Shaping a minibinder against 1,4-dihydroxy-6-naphthoate synthase

Our starting design is a 76-residue minibinder that rests its third helix against 1,4-dihydroxy-6-naphthoate synthase from Limnoraphis robusta, with its second helix touching alongside.

Target sequence, possibly one domain of the enzyme: MNTCESLYCQIFLNTELNKSDIIKGLENLLNTKSTGNVIALESVEIELRDNESFEQKLCKEATNRFLYFPYYIEVDPFPEQTQENQIDLVSKILEYSWSSGFEVVASCDYEEQLPNSGGYKQKLT

Starting design: NEEEREHKRILQEVKETLEDIEEEKDEAEKDEPKRSELAEMIKLFKKLISAMENREISPSAAKRKFRVLKLALKFV

A model of the two together, with the target as the first chain:
């Protein structure tokens, strides 16, 4: 089993902000700089991407709205990343996103260890 | 090879989950909203299976997509 893959997390993100503003917020949160839409940390790479499945109507009206959010953040760990540090990092991004008014839902193997179970139990509006 | 074994393992798990969804849909015959939501999930799972069988998606990407779809099932 590849431990990197077991710690990989995809965070679906709904916001009216553009990618430039989103990545700048992440830079400030993590006290670092990005190259393009990528933030490279010591043990993990974070990338902000457009969600090709984005559909404005489904994002508002579907039961599984998160599938159709306009963006997602990949939190892609290097082999040296630990589970504890990965959970802390993902949790930090989620909490920041909610405090900023974004809707976020995390998909990973450790959702139950994240705030609000990664957002799946959070009421989406 | 390892990649082929991983592909087969993931595909089998996706197919088993699809069978469970189909059974749940059959058992929900008086709940039209739930039947409709399960029908949409079935379409998504079949699309993933097709992509895997046609080798249009890597084993890693398939595993990630499967994880997302399993999360989506929790909303149904």
């Amino acid at each position: 089993m590849n431990t990197c893959e077991s710690l990989y997390c995809q965070i679906f993100l709904n916001t009216e902000l553009n990618k430039s503003d989103i990545i700048k917020g992440l830079e400030n949160l993590l006290n670092t700089k990005s190259t393009g839409n990528v933030i490279a940390l010591e043990s993990v790479e974070i990338e902000l991407r457009d969600n090709e499945s984005f559909e404005q109507k489904l994002c508002k009206e579907a039961t599984n709205r998160f599938l159709y959010f306009p963006y997602y953040i990949e939190v892609d760990p290097f082999p040296e990343q630990t589970q504890e540090n990965q959970i802390d990092l993902v949790s930090k991004i989620l909490e920041y996103s909610w405090s900023s008014g974004f809707e976020v839902v995390a998909s990973c193997d450790y959702e139950e260890q994240l705030p609000n179970s990664g957002g799946y139990k959070q009421k989406l509006t | 090879n390892e990649e082929e074994r991983e592909h087969k393992r993931i595909l089998q798990e996706v197919k088993e989950t699809l069978e469970d969804i189909e059974e749940e849909k059959d058992e929900a015959e008086k709940d039209e909203p739930k039947r409709s939501e399960l029908a949409e999930m079935i379409k998504l799972f079949k699309k993933l299976i097709s992509a895997m069988e046609n080798r249009e998606i890597s084993p890693s990407a398939a595993k990630r997509k499967f994880r997302v779809l399993k999360l989506a099932l929790k909303f149904v």

Target residues are always identified as such; all others belong to the binder. On helix 3, Arg64 and Arg67 form salt bridges with target Glu5, and Arg67 also pairs with target Asp109. Further along, Val68, Leu71, Ala72 and Phe75 gather around target Phe66, while Lys74 reaches target Glu111 and Tyr120. From helix 2, Glu37 hydrogen bonds to target Thr63. Every structure and binding outcome here is a computer prediction, not a measurement.

1. Is Ala72 to Gly tolerated without loss of affinity? Yes, and predicted affinity even improves. Alanine lies against target Asn64, Phe66 and Leu67, whereas glycine gives up that packing and makes a backbone hydrogen bond to target Asn64. Removing the methyl group probably lets helix 3 approach this target loop more closely. The candidate becomes the running best, on which we build.

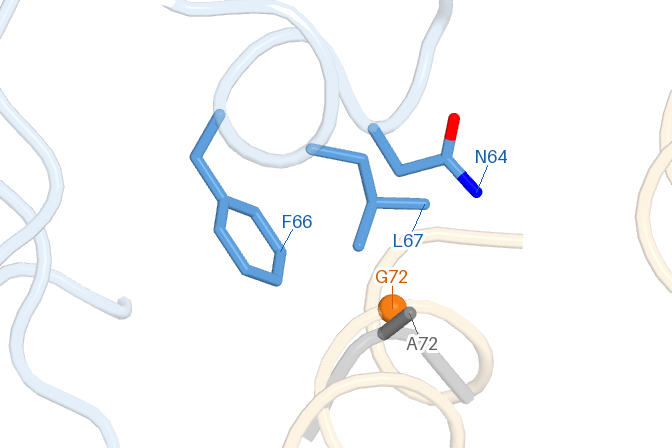
Ala72 to Gly beside target Asn64, Phe66 and Leu67, with the old side chain gray, the new residue orange and target residues blue. Dashes in these pictures mark polar contacts in a single prediction; the text counts only contacts that most of the models share.

2. Compare the candidate carrying Glu37 to Asp and Glu40 to Asn with the running best: which binds more tightly? The candidate does, in the prediction. The shorter Asp37 keeps the hydrogen bond to target Thr63 and adds one to its backbone, while position 40 trades a hydrogen bond to target Tyr68 for contact with target Leu58. Met41, Leu44 and Val76 now meet target Leu67, Tyr68 and Asn64 respectively, though Phe75 leaves target Thr63. Shorter side chains may let helix 2 settle closer, but we cannot credit either mutation alone. Both are kept.

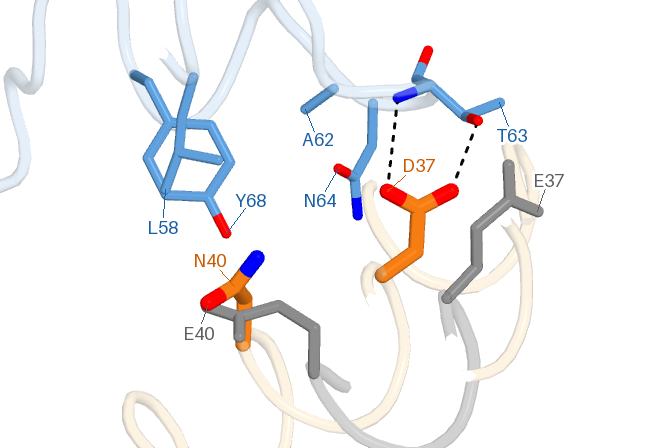
Glu37 to Asp and Glu40 to Asn, with target Leu58, Thr63 and Tyr68.

3. Does Ala62 to Gly weaken or strengthen the association? It is predicted to do neither. This helix 3 position has no lasting contact with the target as either residue, so there seems little to gain or lose. Ala62 stays.

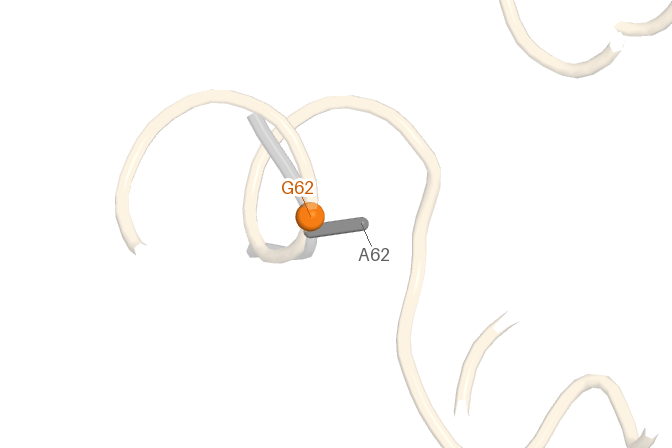
Ala62 to Gly, with no target residue near enough to draw.

4. Are Leu44 to Phe, Phe75 to Tyr and Val76 to Ile tolerated together? Yes, and computed affinity rises. On helix 2, the larger Phe44 keeps target Tyr68 and also reaches target Ser53. Tyr75 stays against target Asn64, Phe66 and Tyr120, exchanging target Val105 for target Thr63. The terminal Ile76 only grazes the target, and Asp37 loses its packing and its bond to the backbone of target Thr63. Broader aromatic coverage may outweigh those losses. All three mutations enter the running best.

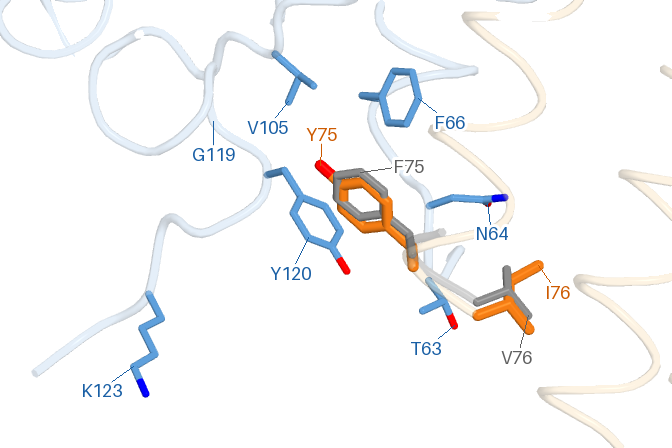
Phe75 to Tyr and Val76 to Ile, with target Thr63, Asn64, Phe66, Val105 and Tyr120.

5. Set Arg64 to Lys plus Arg67 to Glu against the running best: which binds more tightly? The running best, by a wide predicted margin. Its Arg64 lies on target Tyr8 and pairs with target Glu5, while its Arg67 lies on target Cys108 and pairs with target Asp109. The candidate cannot be placed reliably, so its contacts are unknown. Repulsion between Glu67 and this acidic patch is plausible, though the lysine may also contribute.

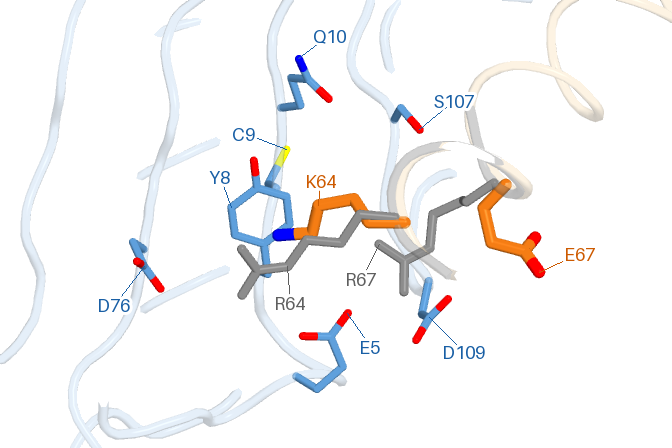
Arg64 to Lys and Arg67 to Glu, overlaid on the earlier pose near target Glu5, Tyr8 and Asp109.

6. Does Ser60 to Ile loosen or tighten the association? Neither, as modelled. Both side chains merely brush target Glu5 from helix 3. Elsewhere, Asp37 regains its bond to the backbone of target Thr63 and Arg64 loses packing against target Glu5. We keep serine.

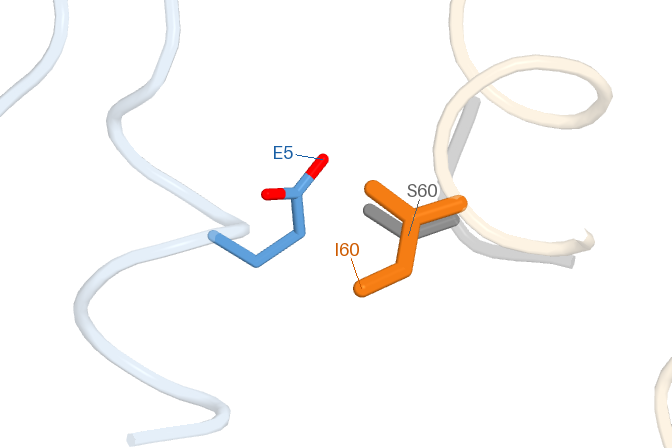
Ser60 to Ile beside target Glu5.

7. Can the binder take Lys74 to Arg and Tyr75 to Phe without losing affinity? Yes, with predicted affinity about unchanged. Arg74 preserves lysine's packing and backbone hydrogen bond with target Tyr120 and adds a salt bridge to target Glu111. Phe75 swaps target Thr63 for target Val105, retaining the ring's other partners. The running best stands.

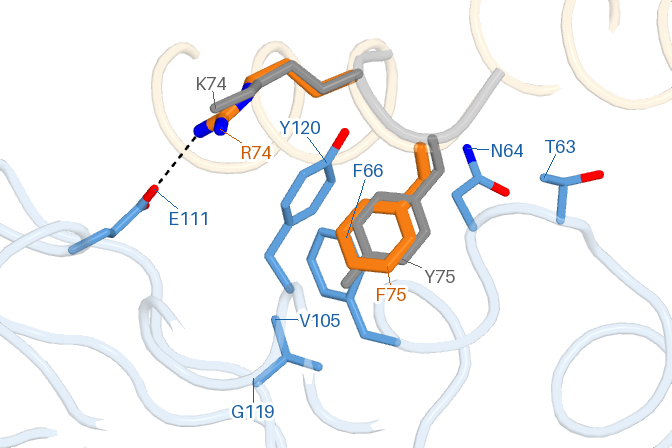
Lys74 to Arg and Tyr75 to Phe, with target Thr63, Phe66, Val105, Glu111 and Tyr120.

8. Compare Leu71 to Thr with the running best: which holds the target more tightly? The running best is expected to. Leu71 sits among target Phe66, Ser107, Glu111 and Tyr120. Threonine adds hydrogen bonds to target Ser107 and Glu111 but no longer reaches target Tyr120, and among other shifts Arg64 loses target Glu5. Polar groups must shed water to enter an interface, so the new bonds probably fail to repay the lost hydrophobic packing.

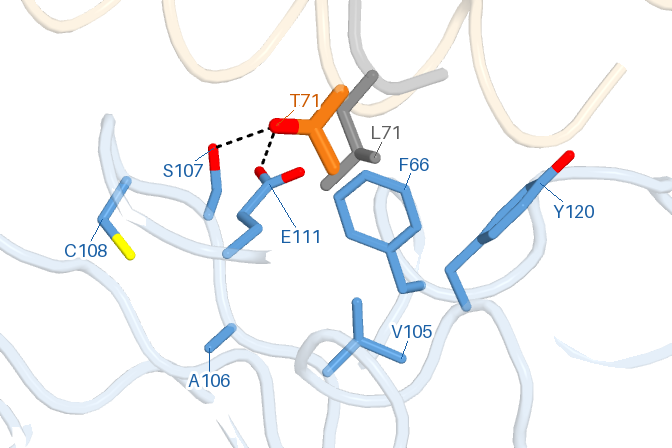
Leu71 to Thr among target Phe66, Ser107, Glu111 and Tyr120.

9. Do Ser60 to Ala and Leu69 to Lys weaken or strengthen the association? They weaken it greatly in the prediction, leaving no dependable bound arrangement. Ser60 and Leu69 only skim target Glu5 and Leu67 respectively, so direct contacts do not explain this. Since position 60 has already accepted isoleucine, suspicion falls on Lys69, whose charge may disturb the packing around helix 3.

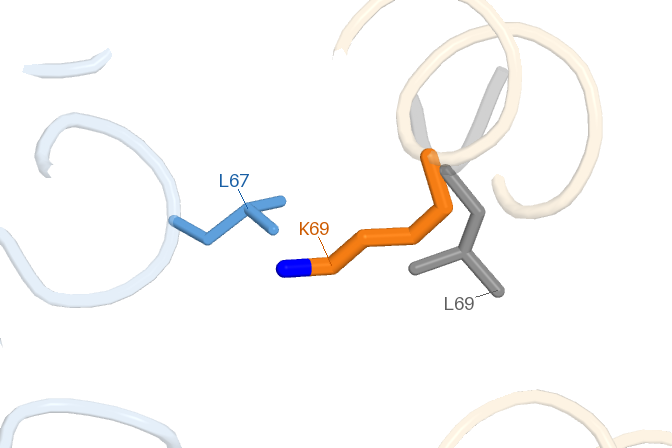
Leu69 to Lys, overlaid on the earlier pose beside target Leu67.

10. Are Leu71 to Tyr and Gly72 to Thr tolerated? No, predicted affinity falls steeply, and the binder shifts on the target. Tyr71 touches target Cys108 in place of leucine's partners. Thr72 meets target Phe66 and hydrogen bonds to target Ser107, but the backbone bond to target Asn64 is gone. Helix 2 also changes partners, with Met41 leaving target Leu67. The enlarged pair probably does not fit the original site.

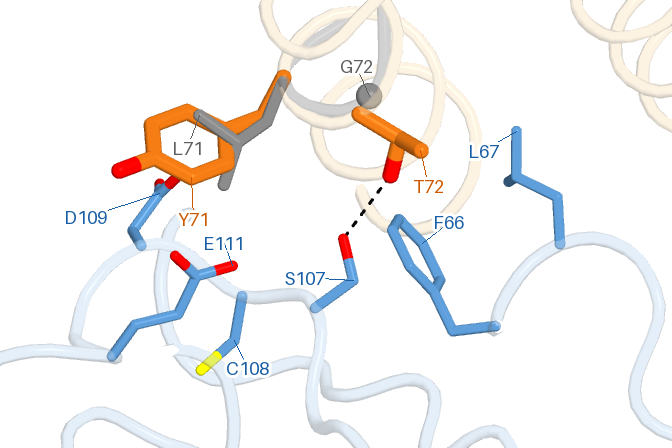
Leu71 to Tyr and Gly72 to Thr near target Phe66, Ser107 and Cys108, with the old binder overlaid on the new pose.

11. Now compare Lys74 to Arg alone with the running best: which binds more tightly? Neither; the predictions look equivalent. Arginine again keeps target Tyr120 and adds the salt bridge to target Glu111, which may be worth little where water competes. Read with candidate 7, this suggests that Phe and Tyr serve about equally at position 75. Lys74 stays.

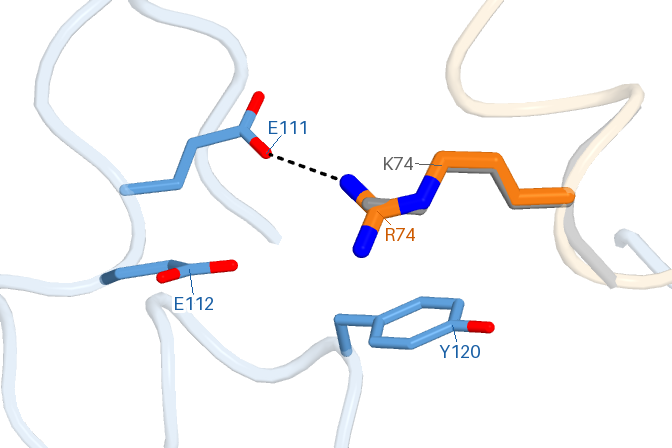
Lys74 to Arg with target Glu111, Glu112 and Tyr120.

12. Does Ser60 to Asn weaken or strengthen the association? Computed binding hardly moves. Asparagine rests against target Glu5, which serine scarcely reaches, but this peripheral contact seems to matter little. The mutation is not kept.

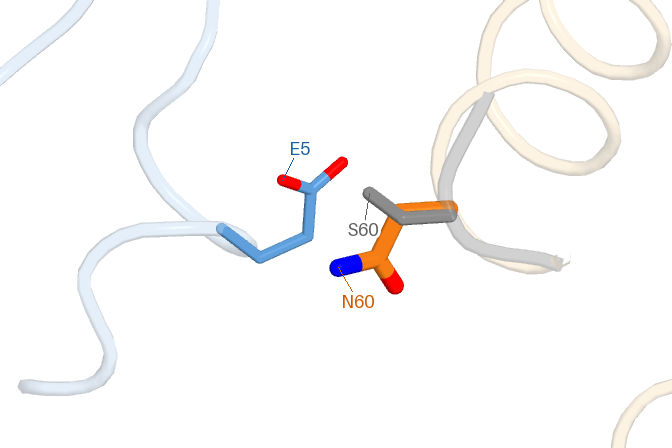
Ser60 to Asn beside target Glu5.

13. Is affinity preserved with Asn40 to Gly, Lys65 to Ser and Val68 to Met? No, it is predicted to drop. Positions 40 and 65 lose faint contacts with target Leu58 and Ser53 respectively, while Met68 keeps target Phe12 and adds target Leu67. These contacts hardly explain the loss. Glycine and serine may destabilize their helices, or methionine may crowd its site.

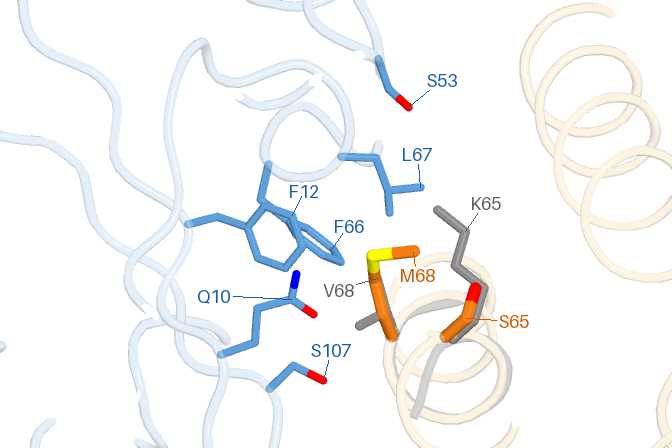
Val68 to Met and Lys65 to Ser, with target Phe12, Ser53 and Leu67.

14. Which binds more tightly, the running best or a candidate with Arg64 to Tyr, Val68 to Thr and Gly72 to Tyr? The prediction strongly favors the running best and finds no trustworthy placement for the candidate. Tyr64 cannot form the salt bridge to target Glu5, Thr68 puts a hydroxyl where valine meets target Phe12, and Tyr72 adds bulk where the backbone approaches target Asn64. Any of these could contribute.

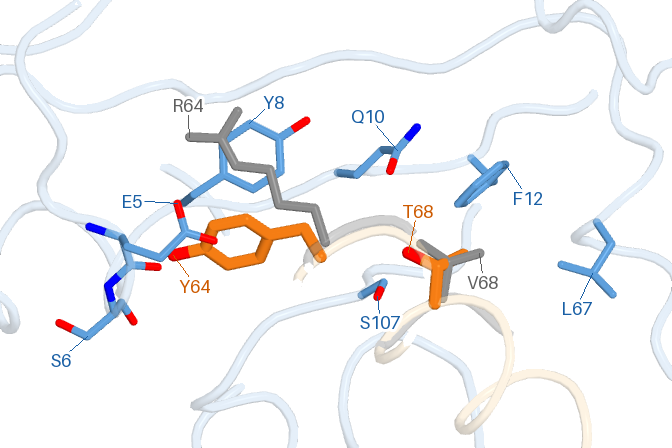
Arg64 to Tyr and Val68 to Thr, overlaid on the earlier pose near target Glu5, Tyr8 and Phe12.

15. Do Asp37 to Leu, Arg64 to Val and Tyr75 to Ile strengthen or weaken the association? They weaken modelled binding severely. Leu37 touches target Thr63 without the hydrogen bond, and Val64 meets target Tyr8 and Gln10 without the salt bridge to target Glu5. Ile75 keeps tyrosine's partners, but neighboring Lys74 loses its backbone bond to target Tyr120. Nonpolar contact apparently cannot replace this set of polar links.

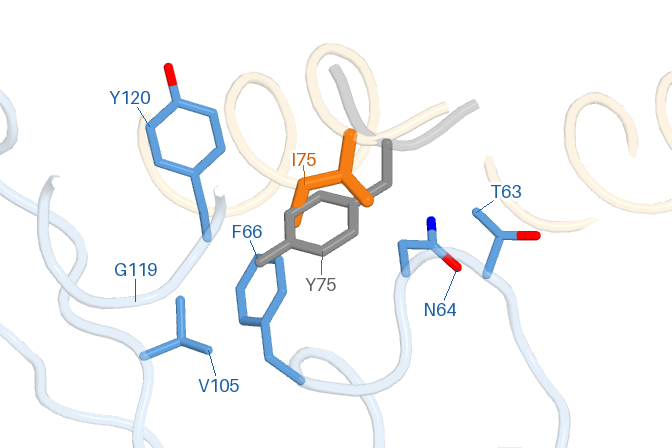
Tyr75 to Ile among target Thr63, Asn64, Phe66 and Tyr120.

16. Is Met41 to Asn tolerated without loss of affinity? No, the predicted loss is large. Methionine reaches from helix 2 to target Leu67. Asparagine instead hydrogen bonds to target Asn64, and the backbone bond from Gly72 to that residue disappears. This single mutation seems to cost twice, removing hydrophobic contact and competing for Gly72's partner.

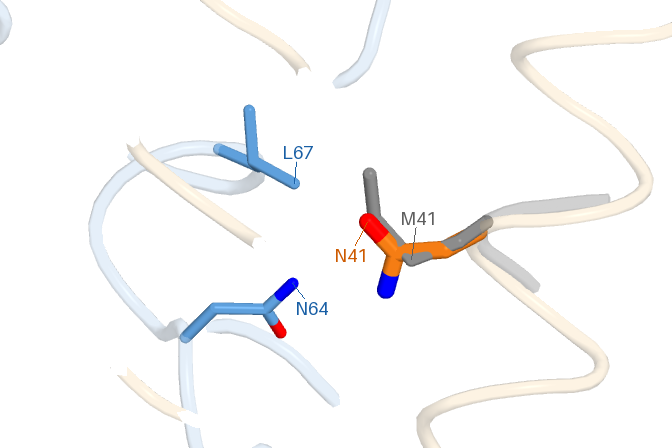
Met41 to Asn with target Asn64 and Leu67.

17. Compare Arg64 to Phe plus Leu71 to Tyr with the running best: which binds more tightly? The running best is predicted to, by far. Phe64 lies against target Tyr8, Gln10 and Ser107 but gives up target Glu5, which Lys63 picks up. Tyr71 hydrogen bonds to target Glu111 yet leaves target Phe66 and Ser107, and Lys74 loses target Tyr120. As in candidate 10, tyrosine may be too large for position 71, although neither candidate tests it alone.

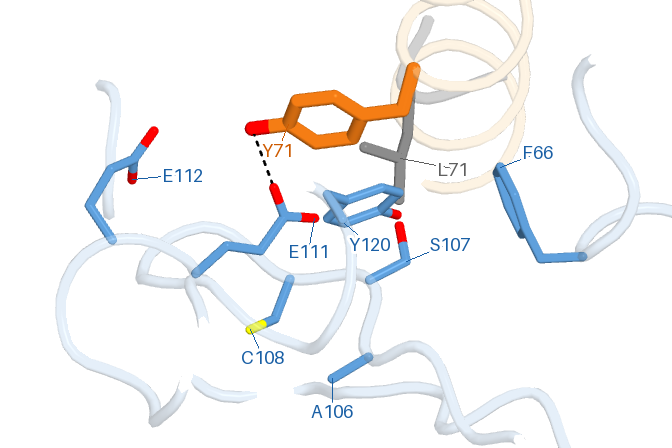
Leu71 to Tyr among target Phe66, Ser107, Glu111 and Tyr120.

The overall best is therefore candidate 4, which carries Ala72 to Gly, Glu37 to Asp, Glu40 to Asn, Leu44 to Phe, Phe75 to Tyr and Val76 to Ile. Its interface is modelled with confidence, and its predicted binding is far better than that of the starting design.

Final design: NEEEREHKRILQEVKETLEDIEEEKDEAEKDEPKRSDLANMIKFFKKLISAMENREISPSAAKRKFRVLKLGLKYI

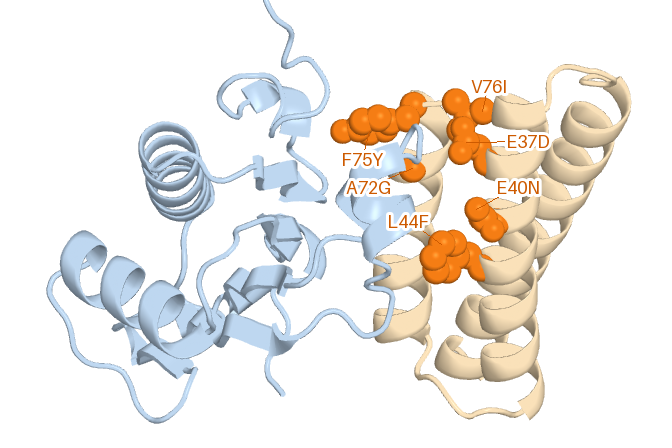
The final complex, with the target pale blue, the binder pale orange and side chains that differ from the start as orange spheres.

So what does this target want? On helix 3, the predictions favor leucine at 71 and an aromatic ring at 75 against target Phe66 and Tyr120, with glycine at 72 so that the backbone can bond to target Asn64. They favor keeping Arg64 and Arg67 opposite target Glu5 and Asp109, and Val68 on target Phe12, though these change only alongside other mutations. Lys and Arg both serve at 74, and positions 60 and 62 offer no gain from the residues tried.

On helix 2, the predictions favor hydrophobic Met41 on target Leu67 and, as parts of joint changes, Asp37 at target Thr63, Asn40 nearby and Phe44 on target Ser53 and Tyr68. They argue most directly against small polar residues at 41 and 71. Less directly, they warn against bulk at 71 and 72, a charge at 69, and giving up the arginines that face the acidic patch.